# A minibinder against a Salicibibacter cation transporter

The starting design was a 76-residue helical minibinder, modelled with its first and third helices lying against a cation transporter from Salicibibacter. The target sequence may represent just one domain of that protein.

Target: MKKIVFEIHPLTCVGCAKKIEDRFYEQSGILAINVYGQLGKILVRYDGSEINIEQLETILAELDYPIISKTTA

Starting design: NRNRNDRLKRAKILELDKALFYLQEAVRRGASPTTIRRIISYIERLVREIVKEDDDDREIARDVIRLVRRYARRLQ

Modelled complex:
Amino acid sequence: MKKIVFEIHPLTCVGCAKKIEDRFYEQSGILAINVYGQLGKILVRYDGSEINIEQLETILAELDYPIISKTTA
Amino acid sequence: NRNRNDRLKRAKILELDKALFYLQEAVRRGASPTTIRRIISYIERLVREIVKEDDDDREIARDVIRLVRRYARRLQ
Repeated sequence: MKKIVFEIHPLTCVGCAKKIEDRFYEQSGILAINVYGQLGKILVRYDGSEINIEQLETILAELDYPIISKTTA
Repeated sequence: NRNRNDRLKRAKILELDKALFYLQEAVRRGASPTTIRRIISYIERLVREIVKEDDDDREIARDVIRLVRRYARRLQ
């Protein structure tokens, strides 16, 4: 089990957090996702044998959420 | 099980987002130090509830606490 925190620009729309959550949960290997919209922080717990960091980054890129930084644990 | 815990946690995260937005607005409008301190106390309580189980959100909780403590220091 792996954890990563992405930083993005703070979300300004009500439905944006749910859209991000729904898109991540479409992928296998996503164990949990917590979107802190006002902080611009997204915590993802994932199975590194099923999905990798680059695939997680691609999800955010496809939604047009440029990643400011990332922190692994 | 997972669905129940996820719904409760998501609701608290939403409340945290609203409270953080309200804090930023109160500071911008020049609200009283008493009002700002009350908002900060509420945010701290929400954070404690989110990380009650010492789970994956602890690092983000520390970020929130550091942020709101900076506002509190400016009121002193």

All structures and effects described here were predicted by computation, and none was tested in an experiment.

On binder helix 1, Arg10 formed a salt bridge with target Glu21. Binder Ile13 rested on target Asn34 and Tyr36, and binder Leu16 also met Tyr36. Binder Asp17 hydrogen-bonded to the backbone of target Gly37 and Gln38. Binder Leu20 covered target Gln38 and Leu39, while binder Phe21 leaned on that same glutamine.

On helix 3, binder Asp56 and Asp63 paired with target Arg45 and Lys41, respectively, and binder Asp57 hydrogen-bonded to target Asn34 and Tyr36. Binder Ile60 lay against target Tyr36 and Leu43, and binder Val64 against target Leu39. This design was the initial lead.

## Around target Gln38, Leu39 and Tyr25

The first candidate combined F21S + I60F. Versus the current lead, it was predicted to be about an equally good binder. Binder Ser21 replaced the ring's packing on target Gln38 with a hydrogen bond. Binder Phe60 kept the contacts with target Tyr36 and Leu43 and spread onto Val5, Leu39 and Lys41. Elsewhere, binder Arg10 settled against target Glu21 and Tyr25, hydrogen-bonding to the latter, but binder Leu16 left target Tyr36 and binder Asp63 lost its salt bridge. Gains and losses may have cancelled, and neither edit was kept.

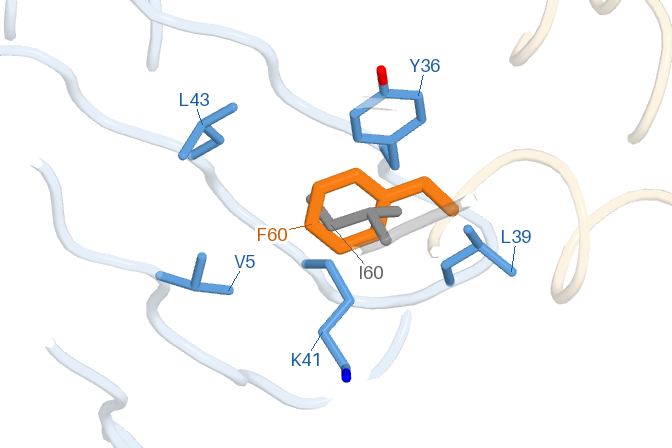
I60F beside target Val5, Tyr36, Leu39, Lys41 and Leu43, with the old side chain gray, the new one orange and target residues blue. In every panel, a dashed line is a polar contact in that particular model; a bond that most other predictions lack is treated as absent in the text.

R2L left predicted binding basically where it was. Near the start of helix 1, binder Arg2 had made no lasting contact, whereas leucine reached target Tyr25. Salt bridges also appeared from binder Asp54 to target Arg45 and from binder Asp56 to target Lys3, and binder Ile60 met target Lys41. These additions brought no evident benefit, and Arg2 stayed.

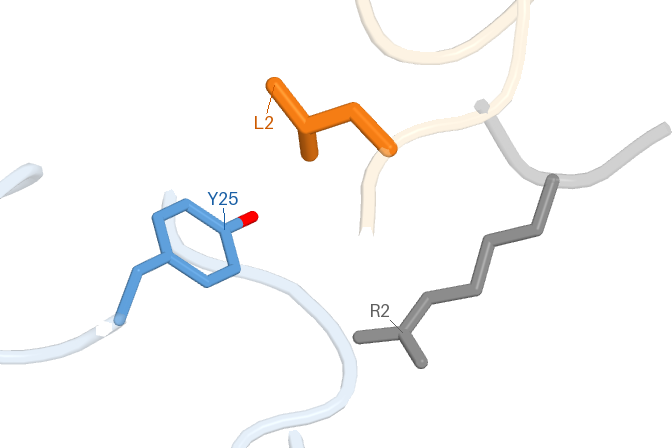
R2L near target Tyr25, with the old binder laid onto the new pose.

Carrying L20F, the modelled complex appeared about as stable as the current lead. Binder Leu20 had touched target Gln38 and Leu39, but phenylalanine met only Gln38. Binder Arg10 gained packing on target Glu21 and a hydrogen bond to Tyr25, while binder Lys9 came near the like charge of target Arg45 and binder Asp63 lost its salt bridge. The larger ring seemed tolerated without offering any advantage, and it was not adopted.

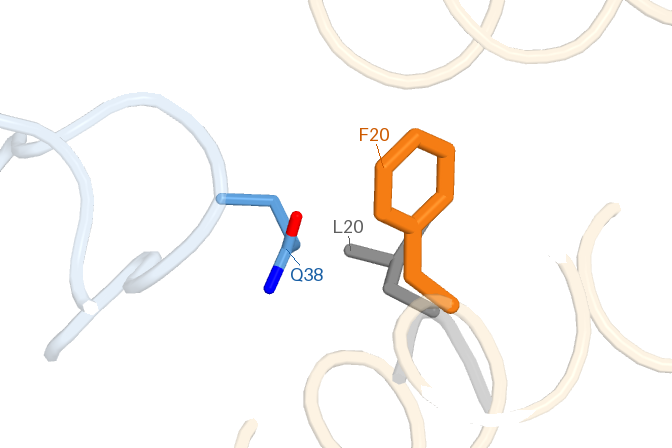
L20F beside target Gln38.

## Charged side chains facing target Glu21, Arg45 and Asn34

The binder with R10K was predicted to outbind the current lead. Lysine preserved the salt bridge from helix 1 to target Glu21 and added a hydrogen bond to the backbone of target Ile33. Its compact ammonium group may have fitted between the carboxylate and the backbone more easily than arginine's broad, flat guanidinium. This candidate became the current lead.

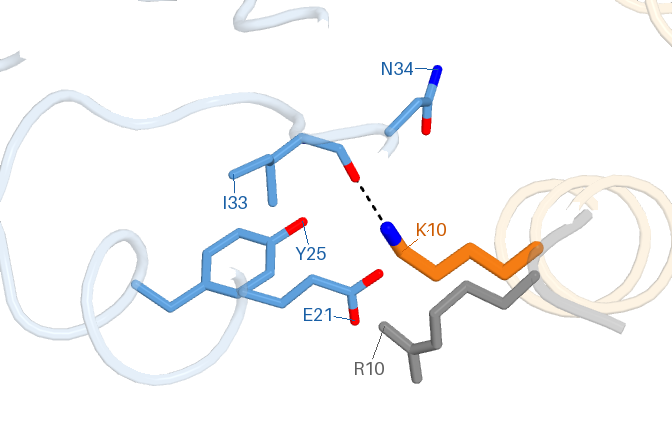
R10K among target Glu21, Tyr25, Ile33 and Asn34.

The D56Y variant was computed to bind the target less tightly than the current lead. On helix 3, binder Asp56 had made a salt bridge with target Arg45 and a backbone hydrogen bond with target Lys3. Tyrosine still lay against both residues but made neither polar interaction. Binder Asp57 also lost its hydrogen bond to target Asn34 and its packing on Tyr36, and binder Ile60 drew away from target Val5. This basic patch of the target's sheet probably favored a negative charge over aromatic bulk, and Asp56 was retained.

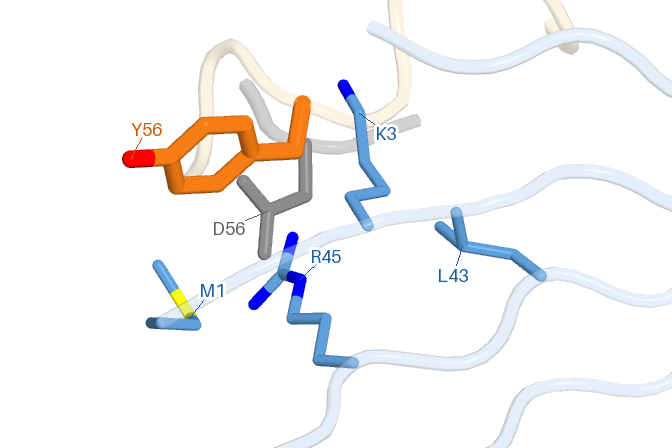
D56Y beside target Met1, Lys3, Leu43 and Arg45.

Versus the current lead, the D57F variant was expected to bind about equally well. Binder Phe57 stayed against target Tyr36 but gave up the aspartate's hydrogen bonds to that residue and Asn34. Binder Lys10 picked up a hydrogen bond to target Asn34, and binder Asp56 traded its backbone hydrogen bond with target Lys3 for a salt bridge. Binder Leu16 and Ile60 lost touch with target Tyr36 and Val5, respectively. The aspartate's hydrogen bonds thus seemed replaceable, but the lead did not change.

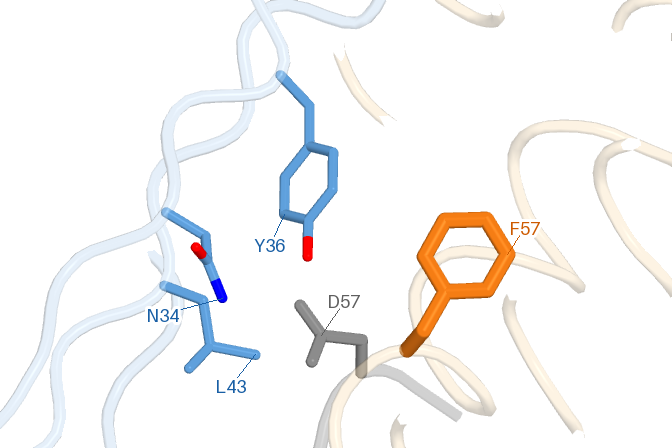
D57F beside target Asn34, Tyr36 and Leu43.

## The surface from target Asn34 to Leu39

I50M + L67K pushed predicted binding upward. Before and after, binder position 50 on helix 2 only grazed target Tyr36, and position 67 on helix 3 only grazed target Leu39. The contact changes lay elsewhere: binder Lys9 came to rest on target Asn34, and binder Asp56 exchanged its backbone hydrogen bond with target Lys3 for a salt bridge. Binder Leu16 left target Tyr36, and binder Asp57 lost its hydrogen bond to target Asn34. The edits may have adjusted how the helices sat, though neither could be credited alone. Both joined R10K in the current lead.

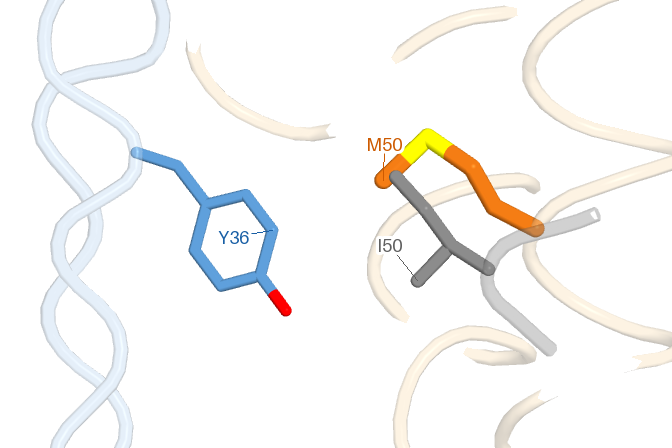
I50M near target Tyr36.

Carrying D17I, the modelled complex appeared far less stable than the current lead. Binder Asp17 had nestled against target Gly37 and Gln38 and hydrogen-bonded to their backbone. With isoleucine there, the binder could not be placed reliably, so no new contacts could be read. A carboxylate can accept hydrogen bonds from exposed backbone amides, which a hydrocarbon cannot, and the edit probably removed an anchor for helix 1. It was discarded.

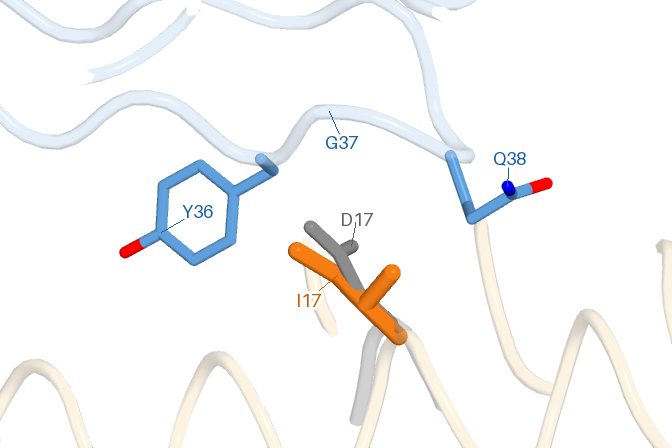
D17I near target Tyr36, Gly37 and Gln38, with the variant laid onto the earlier design's pose.

The binder with Q24A roughly matched the current lead in predicted affinity. Farther along helix 1, binder Gln24 had only brushed target Gln38, and alanine made no persistent contact. The glutamine apparently contributed little, but removing it gained nothing and the edit was set aside.

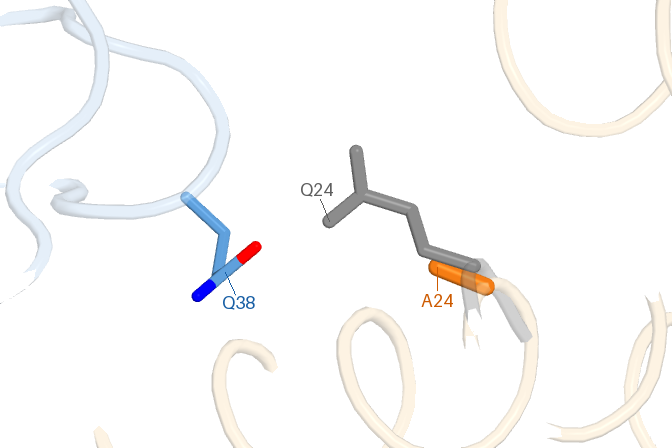
Q24A near target Gln38.

The K9G variant was predicted to bind far less tightly than the current lead. Binder Lys9 had lain against target Asn34, and glycine had no side chain to maintain that contact. Glycine also tends to loosen helices, so lost packing, a less stable helix 1 or both could have been responsible. Lys9 stayed.

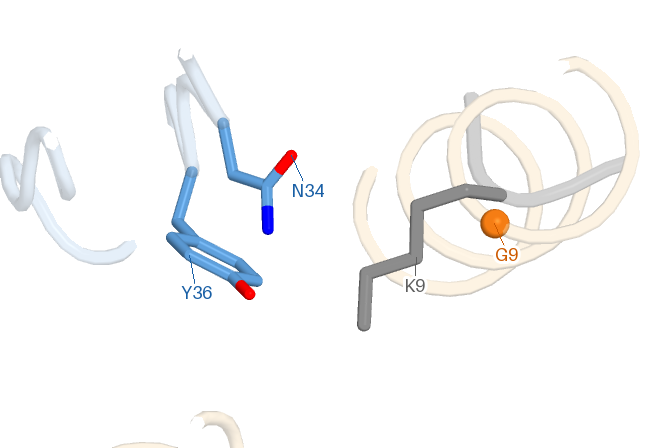
K9G near target Asn34 and Tyr36.

Versus the current lead, the I13F + E59S variant was predicted to be much the weaker binder. Binder Ile13 had fitted against target Asn34 and Tyr36, while binder Glu59 on helix 3 had scarcely reached target Thr71. No dependable bound arrangement emerged for the variant. A rigid ring may have crowded the site at position 13, but the effects of the two edits could not be separated, and both were dropped.

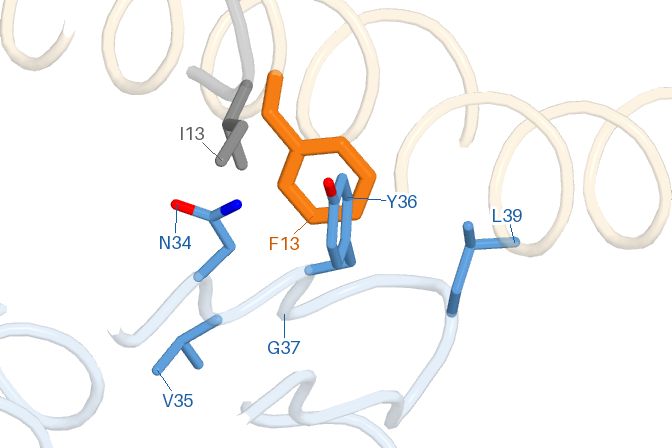
I13F near target Asn34, Val35, Tyr36, Gly37 and Leu39, with the variant laid onto the earlier design's pose.

K9A pushed computed binding sharply downward. Binder Ala9 did not hold the contact with target Asn34, and packing was also lost between binder Lys10 and target Glu21 and between binder Asp56 and target Leu43. Because alanine favors helices, flexibility alone now seemed an unlikely explanation for the glycine result. Both candidates pointed to the lysine side chain itself, which was retained.

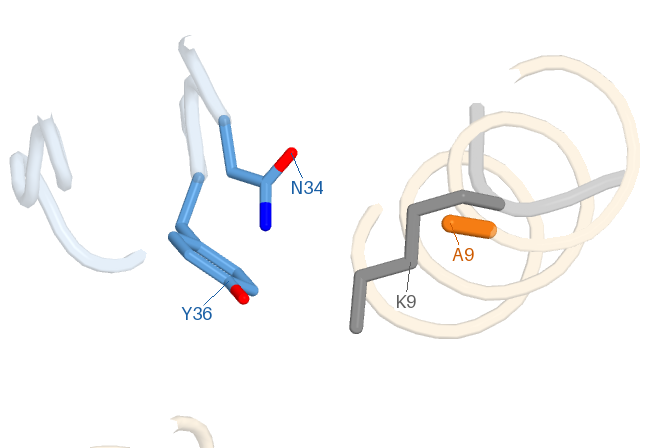
K9A near target Asn34 and Tyr36.

With I13W + D17L, the complex was predicted to be far less stable than the current lead. The binder adopted a different pose. Its Trp13 lay on target Leu39 instead of Asn34 and Tyr36, and its Leu17 met target Lys41, with the hydrogen bonds to the Gly37 and Gln38 backbone gone. Added bulk, loss of the polar anchor or both may have displaced helix 1. Neither edit was carried forward.

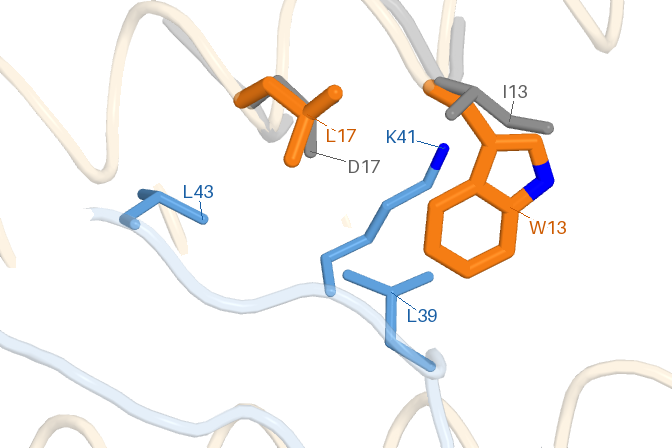
I13W + D17L with target Leu39, Lys41 and Leu43, the old binder laid onto the new pose.

## The target's strands and the rim by Gln38

The binder with E59L was expected to outbind the current lead. Where binder Glu59 had only skimmed target Thr71, leucine settled against target Lys3, Val5, Leu43 and Ala73. Along the same helix, binder Asp56, Asp57 and Asp63 gained packing on target Lys3, Tyr36 and Lys41, respectively, although binder Lys10 lost its packing on target Glu21. Leucine probably suited this patch because the target's valine, leucine, alanine and lysine stem offered a hydrocarbon surface that a carboxylate would cover poorly. This candidate became the current lead.

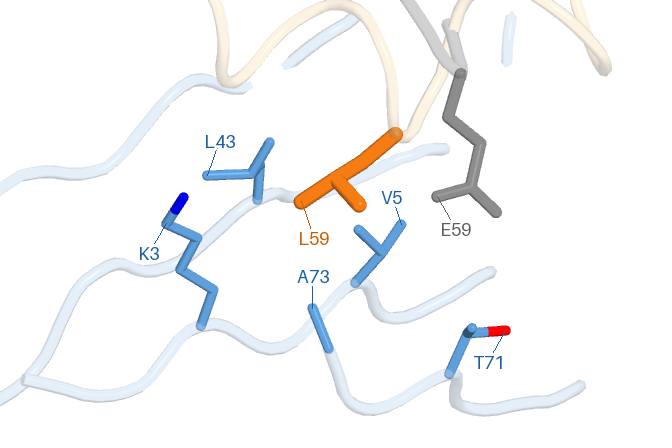
E59L among target Lys3, Val5, Leu43, Thr71 and Ala73.

The K9L variant was modelled as binding far less tightly than the current lead. Binder Leu9 made only glancing contact with target Asn34, where lysine had packed. Binder Lys10 gained a hydrogen bond to the backbone of target Ile33, while binder Asp63 lost its packing on target Lys41. Since a sizeable hydrophobic residue fared poorly, as glycine and alanine had, the position probably depended on lysine's reach, its charge or both. The edit was rejected.

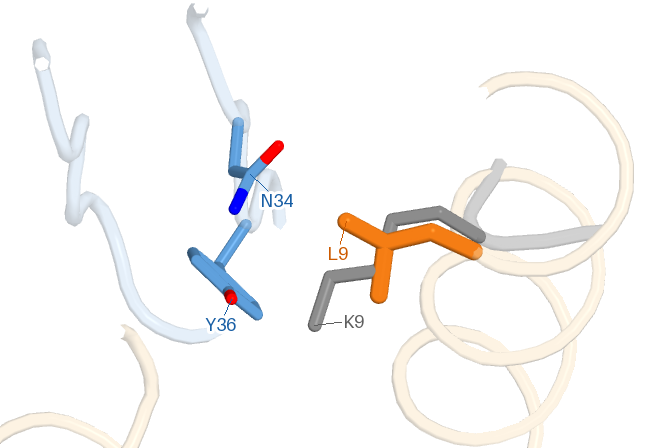
K9L near target Asn34 and Tyr36.

Versus the current lead, the Q24K variant was predicted to be a comparable binder. Like glutamine, binder Lys24 hardly reached target Gln38, and elsewhere binder Asp56 lost its packing on target Lys3. Together with the alanine result, this suggested a peripheral position with little preference for size or charge. Gln24 remained.

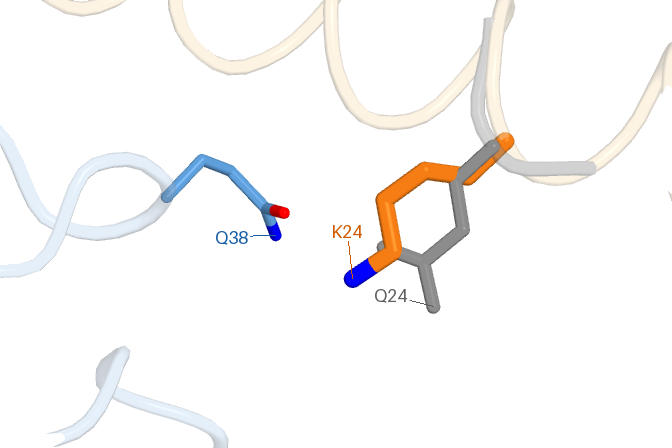
Q24K near target Gln38.

## The interface as a whole

The best design carried R10K + I50M + E59L + L67K. It was predicted to bind far better than the starting design, and its interface was modelled with confidence.

Final design: NRNRNDRLKKAKILELDKALFYLQEAVRRGASPTTIRRIISYIERLVREMVKEDDDDRLIARDVIRKVRRYARRLQ

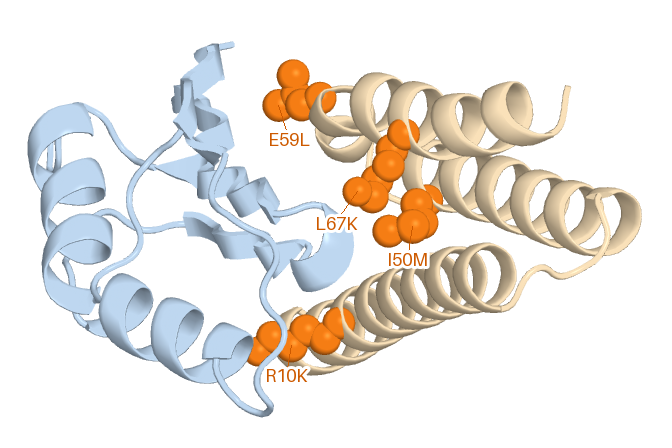
The final complex, with the target pale blue, the binder pale orange and the side chains that differ from the start as orange spheres.

On binder helix 1, the predictions favored lysine at position 9 against target Asn34, and lysine over arginine at position 10 opposite target Glu21. They also favored keeping binder Asp17 to hydrogen-bond with the backbone of target Gly37 and Gln38. Binder Ile13 seemed well sized for target Asn34 and Tyr36, although larger rings there were only tried alongside other edits.

On helix 3, they favored nonpolar packing flanked by acidic residues. Binder Leu59 covered the patch around target Val5 and Leu43, and binder Asp56 paired with target Lys3 and Arg45. Binder Asp57 and Ile60 on target Tyr36, Asp63 on target Lys41 and Val64 on target Leu39 completed that face, with less evidence that those exact side chains were needed. Binder Met50 and Lys67 were favored as a pair, perhaps through an indirect effect.

The predictions argued against replacing binder Lys9 with small or aliphatic residues, making position 17 hydrophobic, trading the charge at 56 for a ring and, more tentatively, enlarging position 13. Edits at binder positions 2, 20, 24 and 57 made little difference. Extra hydrophobic surface was favored where it met an uncovered nonpolar patch on the target and left the polar anchors in place.